Q: A lone phenylalanine, on a helix in a site rich in acidic side chains, marks this surface of a bacterial Activator of Hsp90 ATPase homolog 1-like protein.

The target: MNQQNYHCSIAADVTPHEAFEAVNHVNEWWAKKIEGSAEKLNDVFTVRFGDTWVAFKIAEFIPDKKVVWQVTDCYLPWLNDKTEWNGTSVAFEISALGDETQVTLTHIGLVPGVECYGMCEAGWNHHFRESFFKLLTEHVGAPE

The starting antibody Fv: VH: QVQLQQSGPELVRPGASVKMSCKASGYSSTILDMHWVKQRPGQALEWIGMINGFTDYTTLNQKFRGKATLNVDKSSNTAYMQLSSLTSEDSAVYYCARKRRKKFYWGQGTTLTVSS VL: DIQMTQSPASLSASVGETVTITCRASENINKYLTWYQQKQGKSPQLLVYNANNLAEGVPSRFSGSGSGTQFSLKINSLQPEDFGGYFCQHYNRFPATFGGGTKLEVK

Backbone model:
């Protein structure tokens, strides 16, 4: 039996464009400290949380439909494998749900067998399921 | 067009609990946002809370934490609100309202009377 | 919580007059404001959403304006059916609080 990648879906009364714009405003829902740019294909950006950082390249960028962030390097000092996210990808898929919009985050390579899974799952549930959802519905997220 | 049909009036004693319903119908949308609102006679409307039927995310006005519990049955597209430890202050009309495309659509209201 | 201050609390006017009802938010709510009409014994009826967009089927004598913290509902040339209750509500964030209401009565 293959292990499933982490995924989480939310849905809100916003347009696909509003959801797409919110995904790309990473400092409004995920991390206050962002270096670089997340505005177009091949942009590179780094998120920072104290001593933890993750560097991304935007590998897919389809307006109002999809964004894929490829992890190019990271430092996860709380793990034995401090570069565990290297080579994984975070995909955001935006689809219509009637007159509303569904957004699905899939972290390709984040599976139950990796060291960080429990902590990283809790992290995504906080940052995406809660903070990003608040950004869509209350216009103010809770980035860290 | 979304239509919201609320359950009928309730007459209950102090200290009891009550559960009221709000059934959504119309074009094919899952209950994503269901809001609940209280209105005592002659008073302003008071926002109780919201539940997202897709994720079950729930948020309540602090004033109603411990008083109100919100749920959604996705298979019947019906939202529920339970009010516990009822007092005369809970006598009111309770509305459900759904936000869609920045517009709120309201149910007809459920009248709750708490009387000894 | 964001407090909505609505004024006046009551208003007497004649058919044909123009009236204005205001709501003030305790902090910036951008354009996330809704106006309702509520007749006695009825649920609220949408008049204006997103501060200035007239809801479908609402007569053009109604208009909403404002942004930020100051908002108004204007009713030109009052008709007999316009007397009743009026409320504002913000939906900027939760709790999505309401104004205290305005009772519009025939003189």
């Amino acid at each position: 039996m293959n292990q499933q990648n982490y995924h989480c879906s939310i849905a809100a009364d916003v347009t696909p464009h509003e959801a797409f714009e919110a995904v790309n405003h990473v400092n409004e829902w995920w991390a206050k400290k962002i270096e670089g740019s997340a505005e177009k294909l091949n942009d590179v950006f780094t998120v920072r949380f104290g001593d933890t950082w993750v560097a991304f390249k935007i590998a897919e960028f389809i307006p109002d439909k999809k964004v894929v962030w490829q992890v190019t390097d990271c430092y996860l000092p709380w793990l034995n494998d401090k570069t565990e996210w290297n080579g994984t990808s975070v995909a955001f898929e935006i689809s219509a749900l009637g007159d509303e919009t569904q957004v699905t985050l899939t972290h390709i390579g984040l599976v139950p067998g990796v060291e960080c899974y429990g902590m990283c799952e809790a992290g995504w549930n906080h940052h995406f399921r809660e903070s990003f959802f608040k950004l869509l519905t209350e216009h103010v997220g809770a980035p860290e | 067009q979304v239509q919201l049909q609320q359950s009928g009036p309730e007459l209950v004693r102090p200290g009891a609990s009550v559960k009221m319903s709000c059934k959504a119908s119309g074009y094919s949308s899952t209950i994503l946002d269901m809001h609940w609102v209280k209105q005592r006679p002659g008073q302003a409307l008071e926002w109780i809370g919201m539940i997202n039927g897709f994720t079950d995310y729930t948020t309540l006005n602090q004033k109603f934490r411990g008083k109100a519990t919100l749920n959604v049955d996705k298979s019947s597209n019906t939202a529920y609100m339970q009010l516990s430890s009822l007092t005369s202050e809970d006598s009111a009309v309770y509305y459900c309202a759904r936000k869609r495309r920045k517009k709120f659509y309201w149910g007809q209201g459920t009248t709750l009377t708490v009387s000894s | 919580d964001i407090q909505m201050t609505q004024s006046p609390a009551s208003l007497s006017a004649s058919v044909g007059e123009t009236v204005t009802i205001t709501c003030r938010a305790s902090e910036n709510i951008n354009k996330y404001l809704t106006w309702y009409q509520q007749k006695q014994g009825k649920s609220p009826q949408l008049l204006v959403y997103n501060a200035n967009n007239l809801a479908e089927g609402v007569p053009s004598r109604f208009s909403g304006s404002g942004s930020g913290t100051q908002f108004s509902l204007k009713i030109n040339s009052l008709q007999p059916e316009d007397f009743g209750g009026y409320f504002c509500q913000h939906y900027n964030r939760f709790p999505a609080t309401f104004g205290g209401g305005t009772k519009l009565e025939v003189k």

How should I read what follows?

A: Every structure and binding effect here is inferred by computation, not observed. Numbering is sequential along each chain. H: and L: mark the antibody's heavy and light chains, and unprefixed residues are the target's. The reference is the best design so far.

Q: H:Arg100 and H:Arg101 in CDR-H3 both form salt bridges with Asp99, and H:Arg101 hydrogen-bonds through backbone to Asp13. True or false: H:R100E + H:R101D is predicted to bind less tightly than the start.

A: True, far less tightly, with no reliable placement. The new acids probably repel those aspartates.

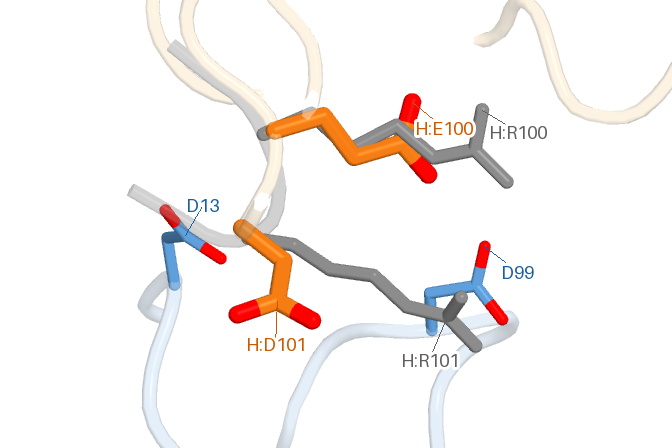
H:R100E + H:R101D overlaid on the reference pose near Asp13 and Asp99, with old side chains gray, new ones orange and target residues blue. Dashes in these pictures mark polar contacts in a single prediction; the text goes by what most predictions agree on, which may be fewer bonds.

Q: H:Thr55 in CDR-H2 rests on Ile10 and makes a backbone hydrogen bond to Arg129. Does H:T55F enhance predicted affinity?

A: Yes. Phenylalanine keeps both contacts and lies against Arg129 and Phe133, while H:Tyr57 gains Glu130. Longer reach probably helps. This becomes the reference.

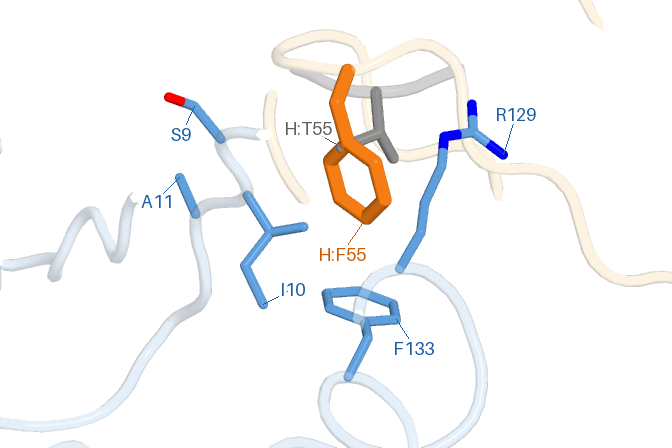
H:T55F with Ile10, Arg129 and Phe133.

Q: H:Arg101 engages Asp13 and Asp99, while L:Phe94 in CDR-L3 lies against Glu138 and bonds to it through backbone. Is the binder improved by H:R101I + L:F94V?

A: It appears not; predicted binding worsens sharply, and the pose is uncertain. Losing the salt bridge or the ring could be responsible.

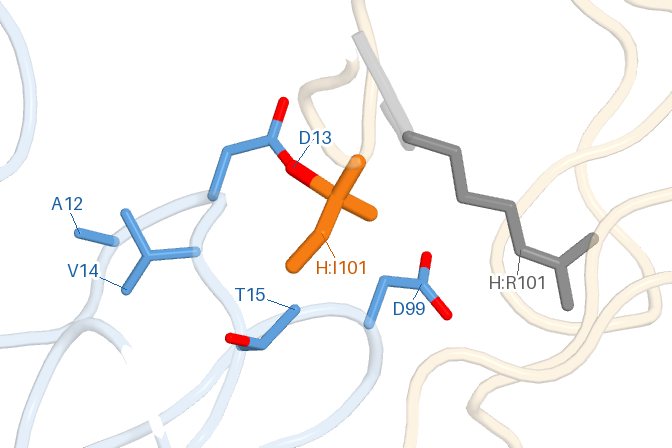
H:R101I with Asp13 and Asp99.

Q: H:Arg100 pairs with Asp99, and L:Asn92 only grazes Thr137, Glu138 and His139. Rank H:R100L + L:N92Y against the reference: which binds more strongly?

A: The candidate, in the predictions. H:Leu100 leans on Glu100, and L:Tyr92 meets His139, adding a backbone hydrogen bond. L:Arg93 gains Val140, though H:Asp33 now sits near the like-charged Asp13. Added packing may outweigh the lost salt bridge, but neither substitution is isolated. Both carry forward.

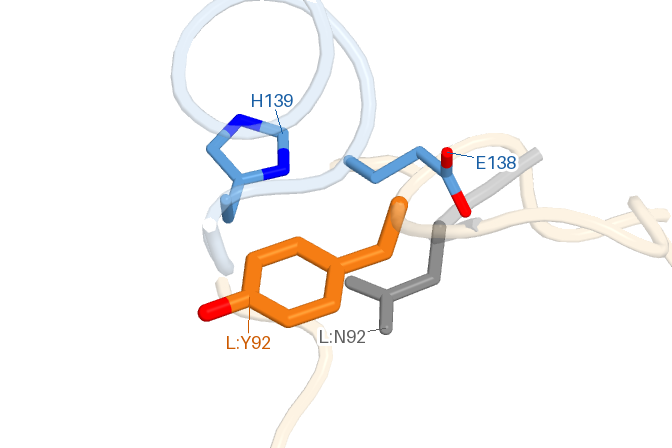
L:N92Y with Glu138 and His139.

Q: H:Asp56 just brushes Arg129. Any binding penalty from H:D56S?

A: None predicted, and no bonus either. Serine makes no lasting contact, suggesting that the aspartate contributes little. The reference stays.

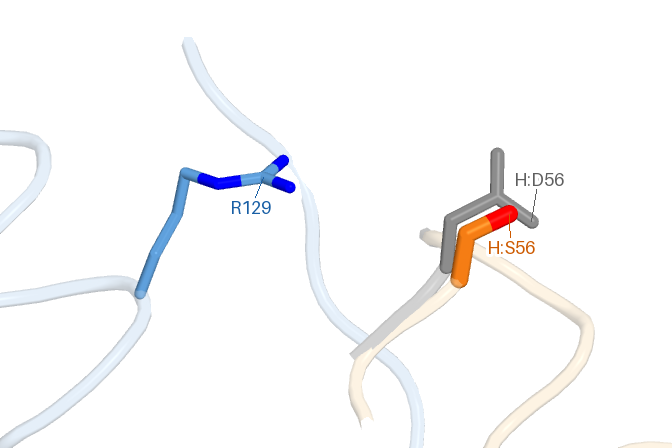
H:D56S with Arg129.

Q: H:Phe55 contacts Ile10, Arg129 and Phe133. True or false: H:F55Q is predicted to bind less tightly than the reference.

A: False; binding is roughly equal. Glutamine still reaches Ile10 and Phe133, keeps the backbone bond and adds a hydrogen bond to Arg129's backbone, although H:Met50 loses Phe133. Reach seems to matter more than aromaticity. Phenylalanine stays.

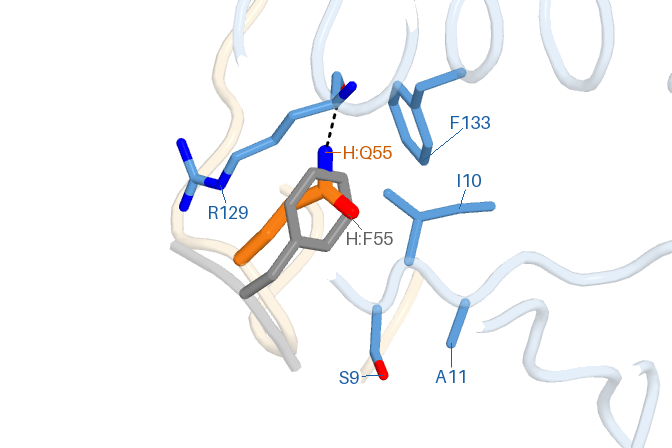
H:F55Q with Ile10, Arg129 and Phe133.

Q: H:Asn52 hydrogen-bonds to Ala11's backbone and touches Phe133. Does H:N52D enhance predicted affinity?

A: No, it is greatly diminished, and no dependable pose emerges. Aspartate cannot donate a hydrogen bond as the amide can, and its charge probably sits poorly beside Phe133.

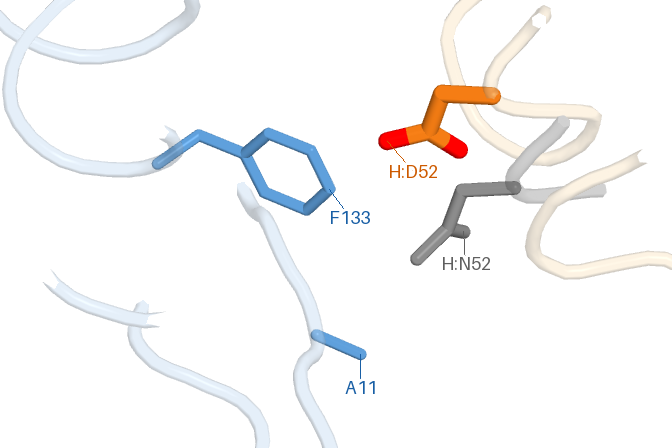
H:N52D with Ala11 and Phe133.

Q: H:Arg101 pairs with Asp99 and H:Lys102 with Glu18, and both bond through backbone to Asp13. Is the binder improved by H:R101S + H:K102N?

A: It appears not; modelled binding is far worse, with no settled position. Short, neutral side chains cannot form those salt bridges, which may be what holds the loop.

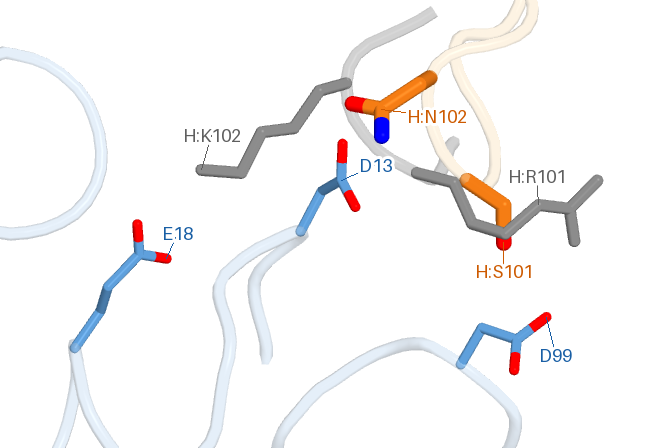
H:R101S + H:K102N overlaid on the reference pose near Asp13, Glu18 and Asp99.

Q: H:Leu32 in CDR-H1 nestles among Ala11, Leu97 and Glu100, and L:Phe94 sits on Glu138. Which binds more strongly, H:L32Y + L:F94W or the reference?

A: The reference is predicted to, by a wide margin, and the candidate cannot be placed with confidence. Either larger side chain might crowd its site.

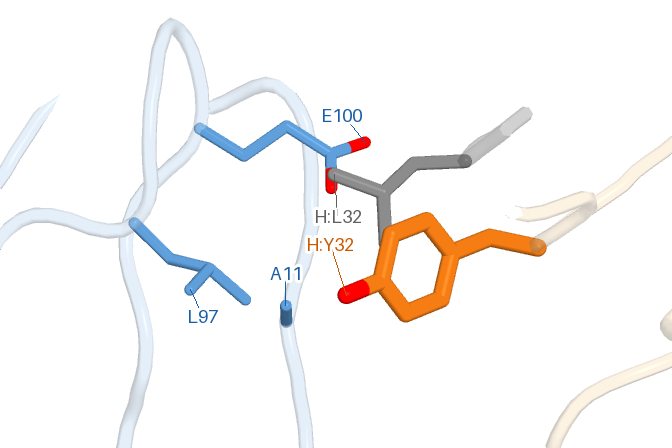
H:L32Y with Ala11, Leu97 and Glu100.

Q: H:Lys99 forms a salt bridge with Asp13, and L:Arg93 lies along Glu138 and Val140. Any binding penalty from H:K99S + L:R93N?

A: Yes, a large predicted penalty. H:Ser99 has no stable contact, and L:Asn93 keeps only Glu138. H:Lys102 loses Glu18, H:Asn52 loses Phe133, and H:Asp33 trades Asp13 for another acidic neighbour, Glu100. Removing positive charge plausibly unsettles the interface, though the blame cannot be divided.

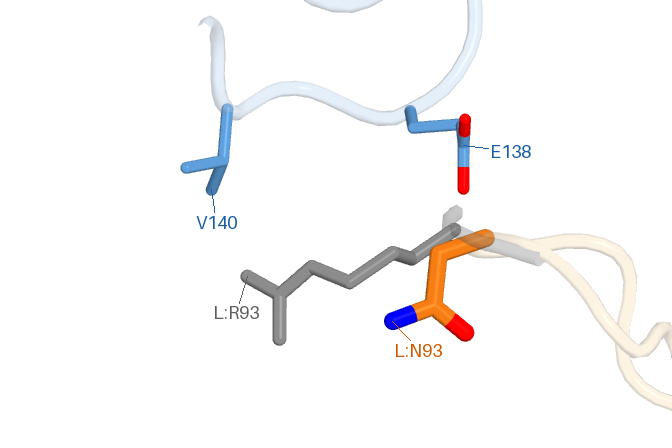
L:R93N with Glu138 and Val140.

Q: L:Tyr91 scarcely reaches Thr137. True or false: L:Y91F is predicted to bind less tightly than the reference.

A: True, far less tightly. Phenylalanine skims His139, and these faint contacts do not explain the drop. Elsewhere, H:Lys102 loses Asp13 and Glu18, and H:Arg101 swaps its salt bridge for hydrogen bonds to the backbones of Val14 and Asp99. The hydroxyl may support CDR-H3 indirectly.

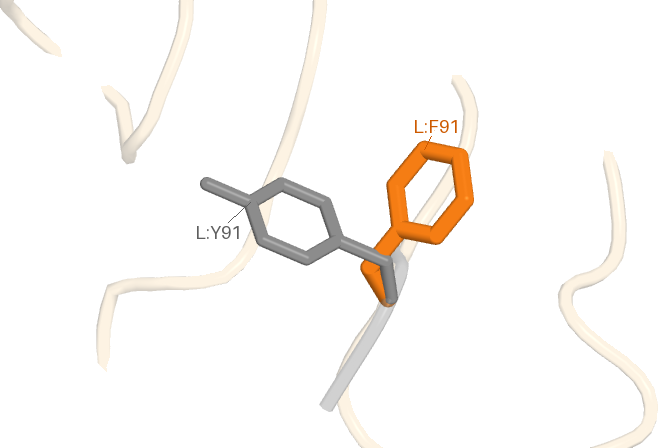
L:Y91F, with no target residue near enough to be drawn.

Q: H:Leu32 touches Ala11, Leu97 and Glu100, and H:Asp33 lies near the like-charged Asp13. Does H:L32I + H:D33E enhance predicted affinity?

A: Yes. Isoleucine keeps the same partners, while H:Glu33 only brushes Asp13 and Glu100. Eased repulsion or a snugger fit could explain the gain. Both substitutions join the reference.

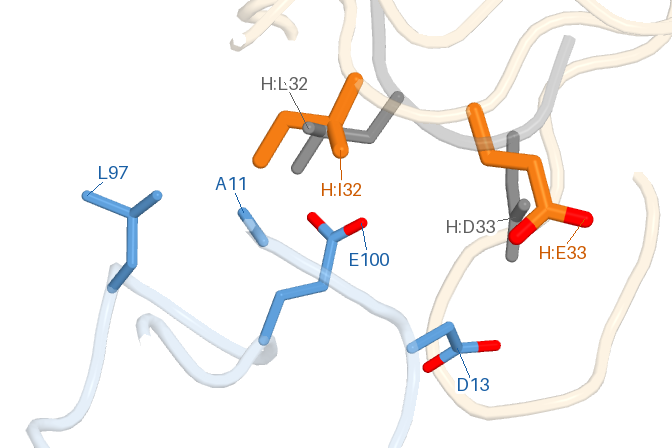
H:L32I + H:D33E with Ala11, Asp13, Leu97 and Glu100.

Q: H:Asp56 is marginally in touch with Arg129, and H:Arg101 holds Asp13 and Asp99. Is the binder improved by H:D56T + H:R101Y?

A: It appears not; predicted binding falls steeply, leaving no trustworthy pose. Since H:Asp56 tolerates replacement by serine, the missing arginine is the likelier cause.

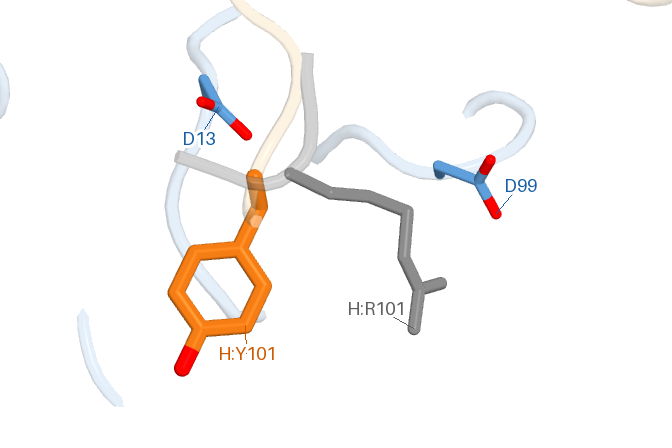
H:R101Y overlaid on the reference pose near Asp13 and Asp99.

Q: Take H:R101D alone, replacing that same partner of Asp13 and Asp99. Which binds more strongly, candidate or reference?

A: The reference, by far, in the predictions; the candidate's placement is unresolved. This substitution suffices for the loss. Every candidate lacking H:Arg101 fares badly, suggesting that a long, positive side chain is needed here.

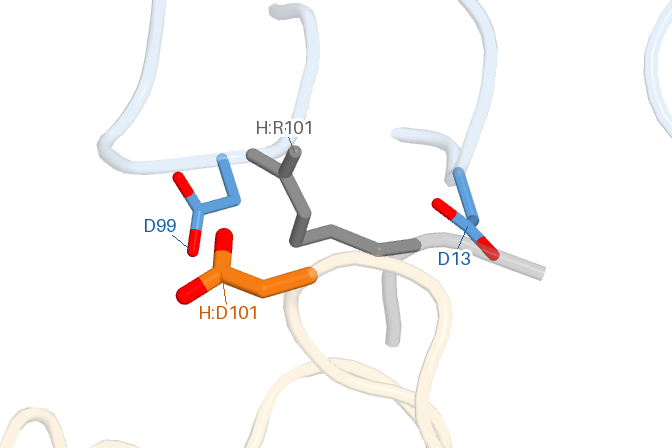
H:R101D overlaid on the reference pose near Asp13 and Asp99.

Q: H:Tyr57 covers Glu130 and Phe133, and L:Phe94 has packing and a backbone bond with Glu138. Any binding penalty from H:Y57K + L:F94S?

A: Yes, a predicted penalty. H:Lys57 forms a salt bridge with Glu130 and still touches Phe133, while L:Ser94 hydrogen-bonds to Glu138. These polar contacts apparently fail to repay the loss of the rings, though either substitution could be responsible.

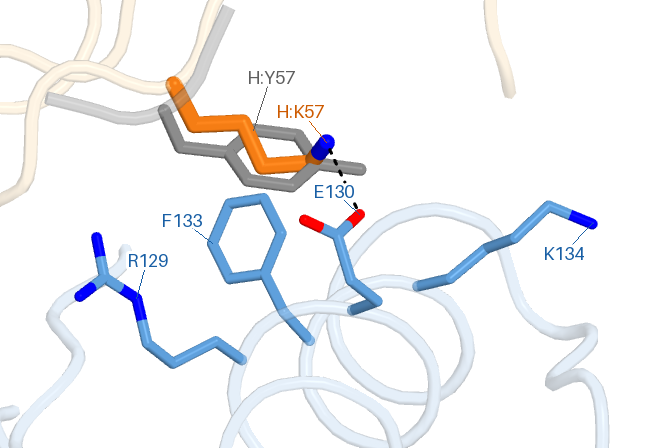
H:Y57K with Glu130 and Phe133.

Q: Which design comes out best?

A: The one carrying H:L32I + H:D33E + H:T55F + H:R100L + L:N92Y. It is predicted to bind far better than the start, with a confidently modelled interface.

Its sequence: VH: QVQLQQSGPELVRPGASVKMSCKASGYSSTIIEMHWVKQRPGQALEWIGMINGFFDYTTLNQKFRGKATLNVDKSSNTAYMQLSSLTSEDSAVYYCARKLRKKFYWGQGTTLTVSS VL: DIQMTQSPASLSASVGETVTITCRASENINKYLTWYQQKQGKSPQLLVYNANNLAEGVPSRFSGSGSGTQFSLKINSLQPEDFGGYFCQHYYRFPATFGGGTKLEVK

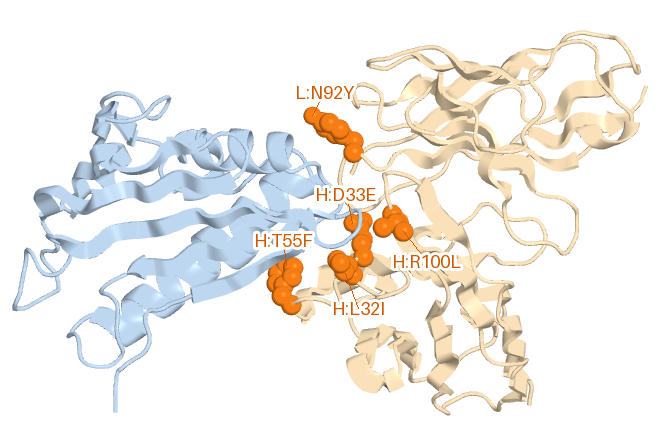
The final complex, with the target pale blue, the binder pale orange and side chains that differ from the start as orange spheres.

Q: What does this target want from a binder?

A: The predictions favor positive charge facing the acidic patch: H:Arg101 at Asp99, H:Lys99 at Asp13, H:Lys102 at Glu18, and the unvaried H:Arg98 at Glu100. H:Leu100 shows that not every CDR-H3 charge is needed.

Around Ile10, Ala11 and Phe133, they favor the neutral amide of H:Asn52, a far-reaching phenylalanine or glutamine at H:55, and the rings of H:Phe54, also unvaried, and H:Tyr57. An aliphatic side chain suits H:32, beside Leu97. At Glu138, His139 and Val140, the favored arrangement is L:Tyr92, L:Arg93 and L:Phe94, with L:Tyr91 kept despite its faint contact.

They argue against aspartate at H:52 or H:101, removing the L:Tyr91 hydroxyl and, less certainly because the substitutions come paired, stripping the other CDR-H3 charges, enlarging H:32 or replacing L:Phe94.